# Substitutions in a nanobody designed against adenine phosphoribosyltransferase

Target sequence: MNLKDYIATIENYPKEGITFRDISPLMADGNAYSYAVREIVQYATDKKIDMIVGPEARGFIVGCPVAFELGIGFAPVRKPGKLPREVISADYEKEYGVDTLTMHADAIKPGQRVLIVDDLLATGGTVKATIEMIEKLGGVVAGCAFLVELDELNGREKIGDYDYKVLMHY

Starting nanobody (VHH) sequence: QVQLQESGGGLVQAGGSLRLSCAGSGRIPSSYKMAWFRQAPGKEREFVSSIRWSSGSTVYRDSVKGRFTIARDNAANAVYLQMNSLKPEDTAVYYCAAINNKTADLYWGQGTQVTVSS

Here is the predicted structure of the unmutated complex.
Amino acid sequence: MNLKDYIATIENYPKEGITFRDISPLMADGNAYSYAVREIVQYATDKKIDMIVGPEARGFIVGCPVAFELGIGFAPVRKPGKLPREVISADYEKEYGVDTLTMHADAIKPGQRVLIVDDLLATGGTVKATIEMIEKLGGVVAGCAFLVELDELNGREKIGDYDYKVLMHY
Amino acid sequence: QVQLQESGGGLVQAGGSLRLSCAGSGRIPSSYKMAWFRQAPGKEREFVSSIRWSSGSTVYRDSVKGRFTIARDNAANAVYLQMNSLKPEDTAVYYCAAINNKTADLYWGQGTQVTVSS
Repeated sequence: MNLKDYIATIENYPKEGITFRDISPLMADGNAYSYAVREIVQYATDKKIDMIVGPEARGFIVGCPVAFELGIGFAPVRKPGKLPREVISADYEKEYGVDTLTMHADAIKPGQRVLIVDDLLATGGTVKATIEMIEKLGGVVAGCAFLVELDELNGREKIGDYDYKVLMHY
Repeated sequence: QVQLQESGGGLVQAGGSLRLSCAGSGRIPSSYKMAWFRQAPGKEREFVSSIRWSSGSTVYRDSVKGRFTIARDNAANAVYLQMNSLKPEDTAVYYCAAINNKTADLYWGQGTQVTVSS
């Protein structure tokens, strides 16, 4: 299956000079969606994953089916104010300012092996902040998985020497 | 495969300082992260600080940030934890850990006792 056939490309969106890669047709097609999830599940096989972590909102859409298929739990990463109970946070830089992400302070136990799942690897700010939070909880990042990487944004530099998998490159 | 040996623990008064050392038995690969964890009696082992072997990039538990400093010495194949402004709550066995970032394999040292008296 060629998953790129299920990616809509919108030029000059949201502004001039930007090429937007829309995964909605992939999510809407049961065969393409299932194929993408199974590729990530296969990647996770033999890594002894204890927990899937995924950021809102599309990281949930990709990460939750992976957690379900593996028979393990899922822990969300969300913007401040979206999670009840005690959270930890991490900041990351973007072109205009700093964004903050949070996860529950009890989401990860020390020594647990974590797979991070998201739809898109762009600049890598989200994955870097997520790795930091997992590490502060004493978790060990065993891998990162993405549907799409925008190669020109060099997000893999934020991952560094951690293992990772990407299904599609643009 | 890295074997780890901690040293530098002991008894210190509140407000004092200690420097922990962790020596690796072989060359630490660039894909590794070195870390300190601690475990107080009756509590779970908890993260303290980490340093990426290749870049020197660091992470700290919020409760120790500004008081503890992790450092590496690539030539000496060692990692250090400088602990300043120590509090009784810092009393624990401190463990050095090596983590292969590529495989997530985790290796522990034997631990060194730190006791902070008031």

The site on adenine phosphoribosyltransferase comprised a helix bearing E132, E135 and K136, a strand bearing R113, and loop segments 109–111, 138–142 and 161–163. In the starting design, the nanobody's CDR3 lay against target R113, A142 and D161–D163, while CDR1 and CDR2 reached the helix, D161 and Y162. From the framework, F37 packed against target G138, F47 lay over E135 and K136, and D62 formed a salt bridge with K136.

Residues are numbered sequentially along each chain, without an antibody numbering scheme. Every substitution was made in the nanobody, on the best design so far, called the baseline. All structures and binding effects are model predictions, and experiments might show otherwise.

## Trial 1: R52Q

With R52Q in CDR2, predicted binding went up. R52 had formed a salt bridge with target D161 and packed against Y162, whereas Q52 hydrogen-bonded to Y162. A shorter, neutral amide may fit beside the tyrosine well enough to outweigh the lost charge pair. This design became the baseline.

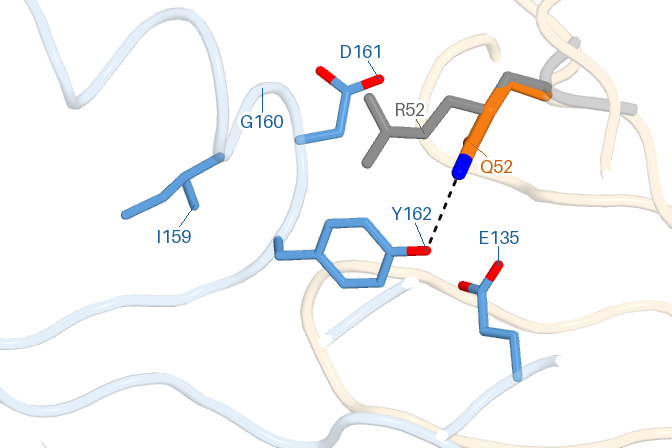
R52Q near target E135, D161 and Y162, with the old side chain in gray, the new one in orange and target residues in blue. These views use one predicted model apiece and draw its polar contacts as dashes; the text goes by what most predictions agree on, which may be fewer bonds.

## Trial 2: S31N/K33R

The CDR1 pair S31N/K33R improved predicted affinity for the target. S31 had only grazed target D161, but the larger N31 packed against it. R33 preserved the lysine's packing and salt bridge with target E135 and its hydrogen bond to Y162. In CDR3, N101 regained a hydrogen bond to D161 seen in the starting design. The trial could not apportion credit between the substitutions, and both were carried forward.

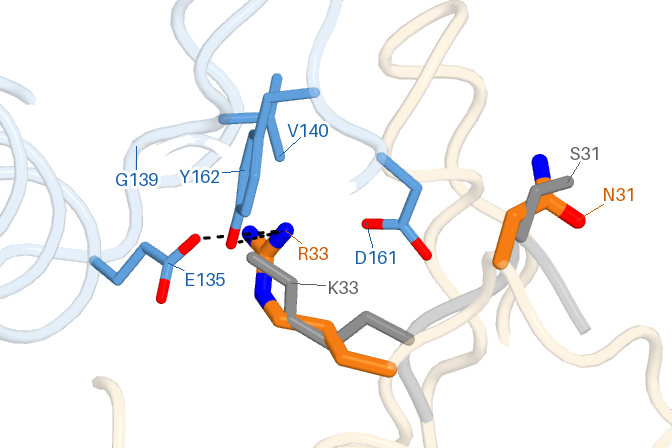
S31N/K33R with target E135, D161 and Y162.

## Trial 3: V59A

Here V59A in CDR2 kept computed binding about steady. V59 had rested against target K136, while the small alanine made no lasting contact. Nanobody R33 also traded its hydrogen bond to target Y162 for one to the G139 backbone. The valine's contact apparently contributed little, or the rearrangement offset its loss. The baseline was retained.

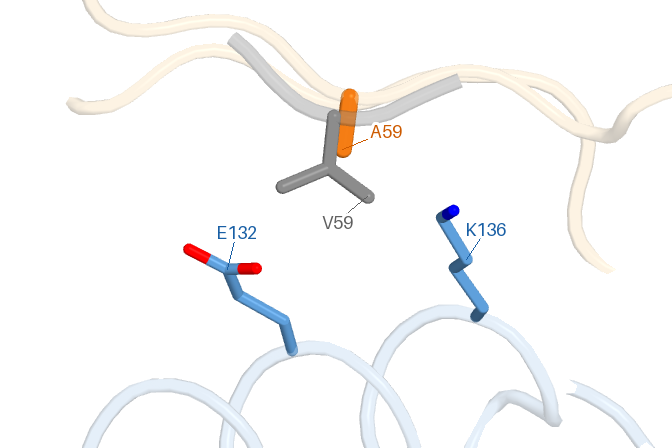
V59A with target E132 and K136.

## Trial 4: R33L

Against the baseline, R33L in CDR1 lost ground in predicted binding. Leucine can form neither the salt bridge to target E135 nor the hydrogen bond to Y162, and it only brushed both residues.

Elsewhere, nanobody Q52 packed against target Y162, S54 hydrogen-bonded to D161, and N101 exchanged its bond to D161 for a backbone bond with D163. Nanobody A104 lost contact with target V140. The new contacts evidently did not compensate for the losses, and R33 stayed.

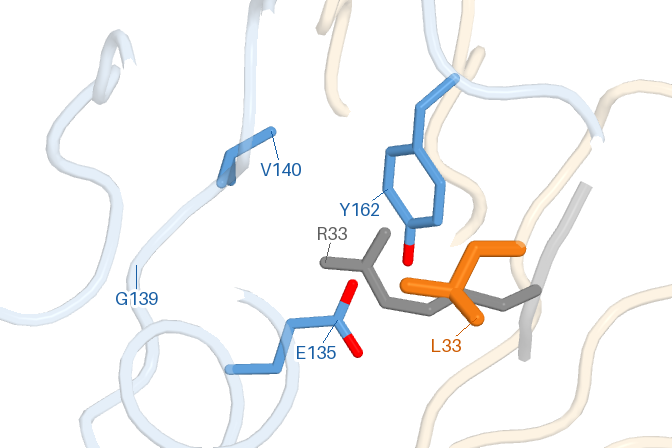
R33L with target E135, V140 and Y162.

## Trial 5: K102V

With K102V in CDR3, predicted binding fell sharply. K102 had packed against target D163 and formed a salt bridge with it. Valine is short, branched and uncharged, so removal of that pairing is a plausible cause, although the variant gave no reliable bound structure to inspect. It was discarded.

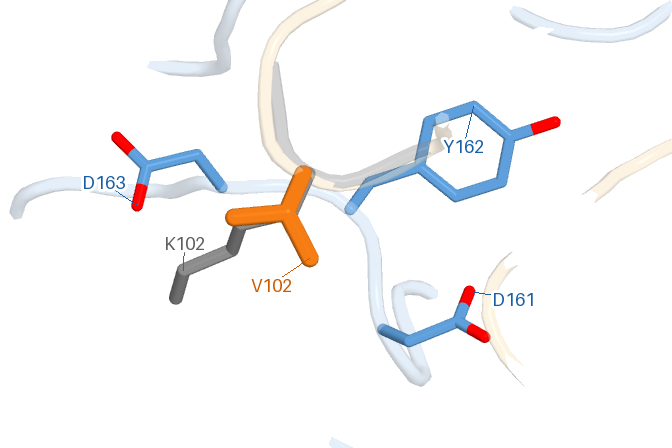
K102V overlaid on the baseline pose, with target D161, Y162 and D163.

## Trial 6: N31G/T103I

N31G/T103I greatly weakened predicted affinity, leaving the binding mode uncertain. In the baseline, N31 of CDR1 lay against target D161, and T103 of CDR3 made a backbone hydrogen bond with R113. Glycine removes a side chain, while isoleucine replaces a hydroxyl with hydrophobic bulk. This trial alone could not separate their effects, and neither was kept.

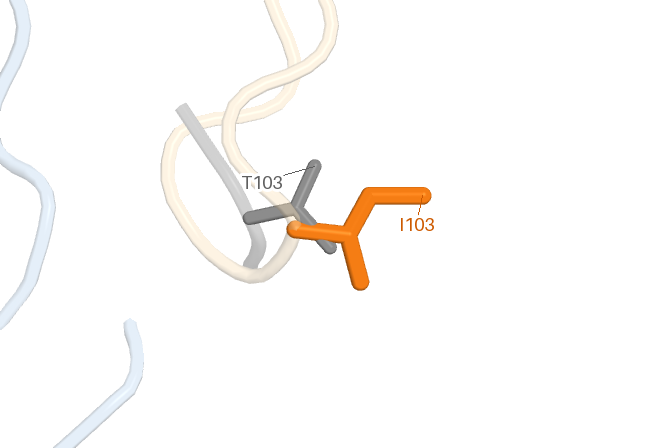
T103I overlaid on the baseline pose, with no target residue near enough to draw.

## Trial 7: A104L

Here A104L in CDR3 lowered computed binding markedly. A104 had nestled against target V140 and A142 while making a backbone hydrogen bond with R113. The leucine variant could not be placed with confidence, perhaps because a space suited to a methyl group cannot take a larger side chain without displacing the loop. Alanine was retained.

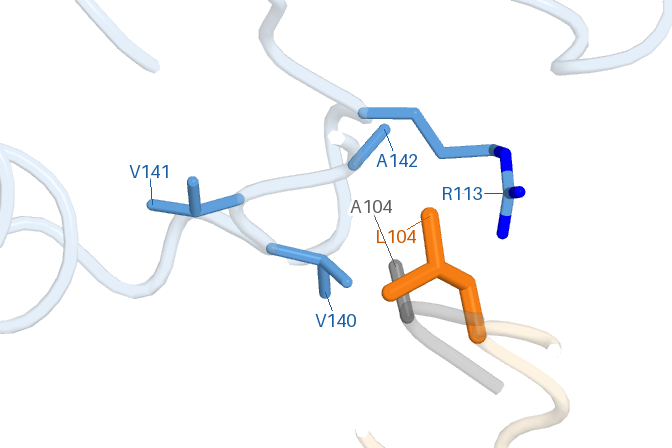
A104L with target R113, V140 and A142.

## Trial 8: K102A/T103P

Against the baseline, K102A/T103P in CDR3 lost heavily on predicted binding and yielded no dependable complex. Alanine removed the charge that had paired with target D163. Proline, which restricts the backbone and lacks an amide hydrogen, may have disturbed the backbone bond with target R113. Either change could have been responsible, and the pair was dropped.

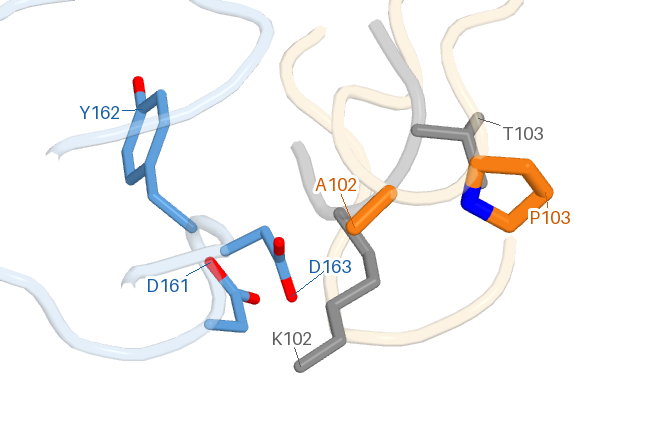
K102A/T103P overlaid on the baseline pose, with target D161, Y162 and D163.

## Trial 9: I99T/D105I

With I99T/D105I in CDR3, predicted binding went down steeply, and no clear binding mode emerged. I99 had made a hydrophobic contact with target V140, which the smaller, polar threonine might weaken. D105 had only skimmed target R113, though its charge may have suited that neighborhood better than isoleucine. The effects were not separated, and the baseline stood.

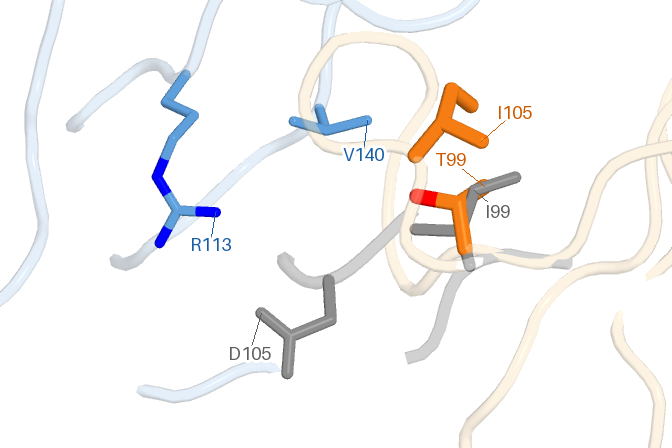
I99T/D105I overlaid on the baseline pose, with target R113 and V140.

## Trial 10: N31G

N31G alone left predicted affinity about as it was. Packing against target D161 dwindled to a slight touch, and nanobody N101 lost its hydrogen bond to the same residue, so both contacts appeared dispensable. By inference, the loss in trial 6 came from T103I or from the combination, and K33R may have been the more useful half of trial 2. The baseline kept N31.

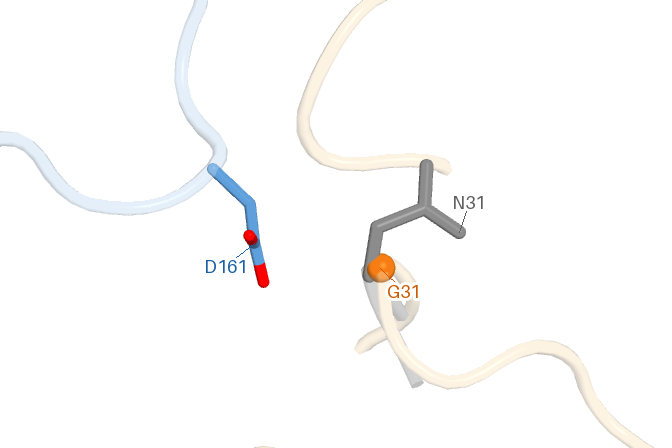
N31G with target D161.

## Trial 11: R33W

Here R33W in CDR1 lowered predicted binding severely, with no trustworthy placement on the target. Tryptophan cannot reproduce the arginine's salt bridge to target E135, and its rigid rings may crowd the space beside Y162. Like leucine, it lacked the charge that this position seemed to need. R33 stayed.

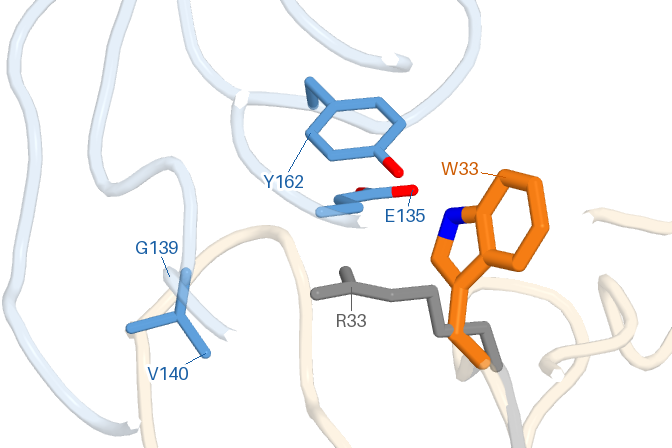
R33W overlaid on the baseline pose, with target E135, V140 and Y162.

## Trial 12: S30T

Against the baseline, S30T in CDR1 roughly tied on predicted binding. Both serine and threonine made only glancing contact with target D161, suggesting that the added methyl group found little to pack against. It was not adopted.

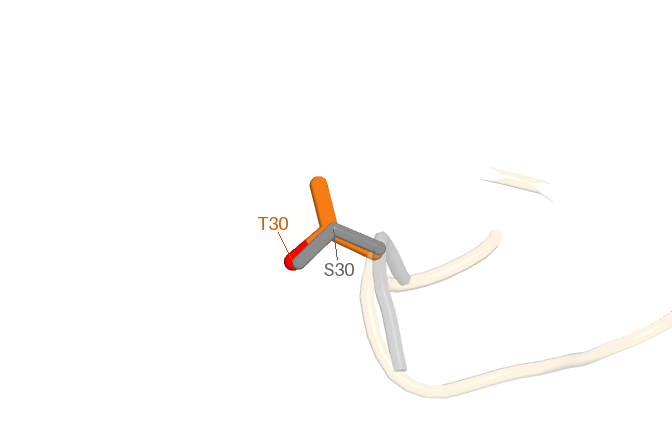
S30T, with no target residue near enough to draw.

## Trial 13: S30D

With S30D, computed binding stayed about level. An aspartate might repel target D161, but like the serine it scarcely reached that residue. Position 30 was probably too peripheral for the charge to matter, and the baseline was unchanged.

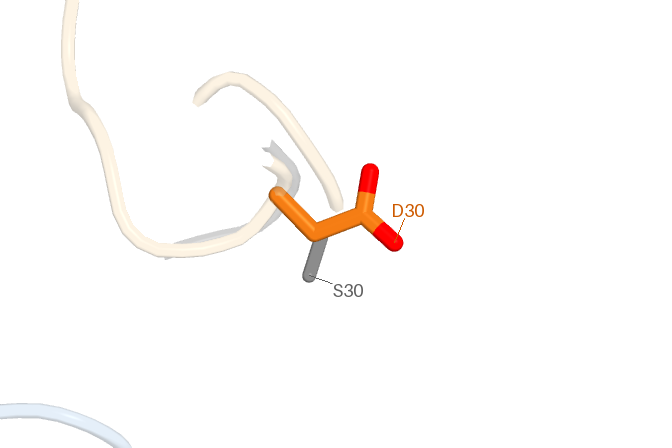
S30D, with no target residue near enough to draw.

## Trial 14: N101T/L106N

N101T/L106N in CDR3 weakened predicted affinity substantially and left the complex poorly defined. N101 had hydrogen-bonded to target D161 and packed against D161 and Y162, while L106 had lightly touched G111 and V140. Since the hydrogen bond had been lost without evident cost in trial 10, altered packing or loop shape seemed a likelier cause. Neither substitution was tested alone, and both were dropped.

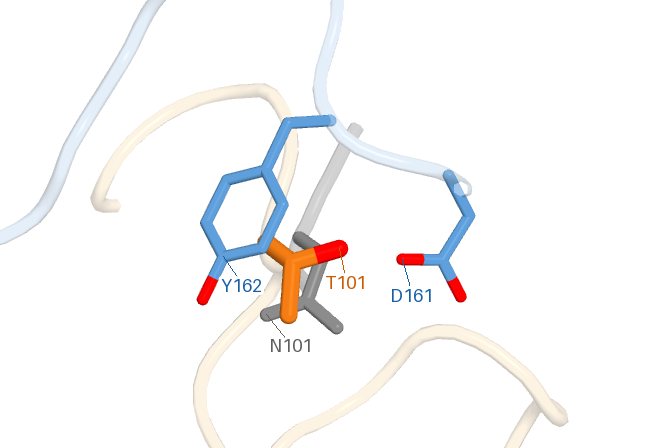
N101T overlaid on the baseline pose, with target D161 and Y162.

## Trial 15: R33H/I99Y

Here R33H/I99Y lowered predicted binding by a wide margin, without a convincing bound structure. In CDR1, the shorter and mostly neutral histidine was unlikely to replace the arginine's bonds to target E135 and Y162. In CDR3, tyrosine added a large ring where I99 had met target V140. Either or both may have interfered, and neither was kept.

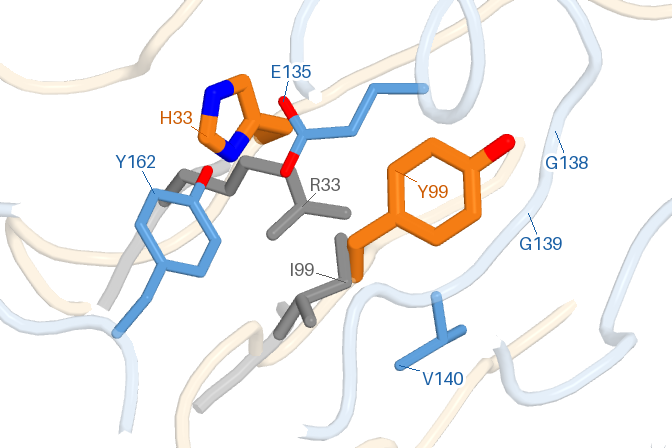
R33H/I99Y with target E135, V140 and Y162.

## Trial 16: V59L

Against the baseline, V59L in CDR2 came out ahead on predicted binding. Valine had contacted only target K136, whereas leucine packed against E132, E135 and K136. These charged residues have nonpolar stems that a hydrophobic side chain can cover. Given the tie with alanine, valine was probably too short to exploit this surface. L59 was carried forward.

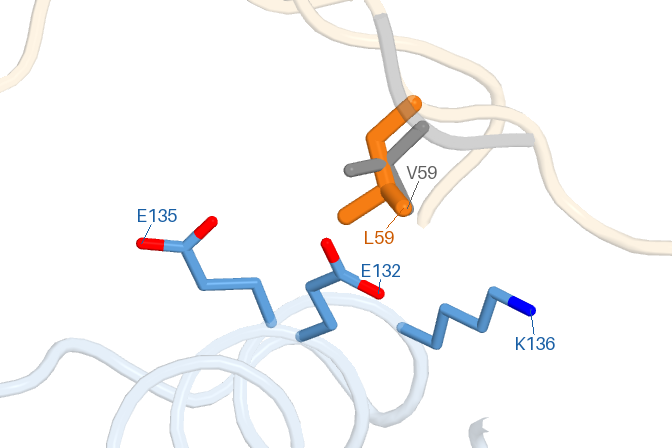
V59L with target E132, E135 and K136.

## What the predictions favor at this site

The best design carried S31N/K33R/R52Q/V59L. Its interface was modelled with confidence, and its predicted binding far exceeded that of the start.

Final nanobody sequence: QVQLQESGGGLVQAGGSLRLSCAGSGRIPSNYRMAWFRQAPGKEREFVSSIQWSSGSTLYRDSVKGRFTIARDNAANAVYLQMNSLKPEDTAVYYCAAINNKTADLYWGQGTQVTVSS

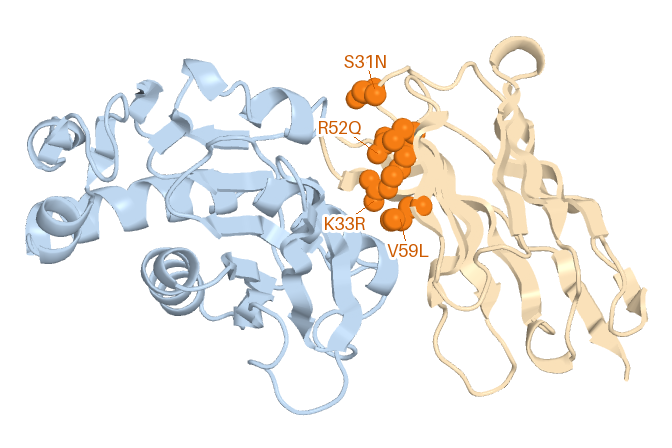
The final complex, with the target in pale blue, the nanobody in pale orange and the side chains that differ from the start as orange spheres.

At the target helix, the predictions favor a long, positive side chain at nanobody position 33 to pair with E135 and reach Y162, and leucine at 59 to cover E132, E135 and K136. Glutamine is preferred to arginine at 52, beside target Y162. Framework F37, F47 and D62 also contacted the target but were never varied. Nanobody positions 30 and 31 tolerated the small side chains tried.

In CDR3, the predictions favor lysine at 102 opposite target D163 and a small alanine at 104 against V140 and A142. They also support keeping I99, N101 and T103, although these were changed only in paired substitutions. The main things to avoid are losing the positive charge at 33 or 102, adding bulk at 104, and disturbing CDR3, where every variant tried was predicted to bind far worse.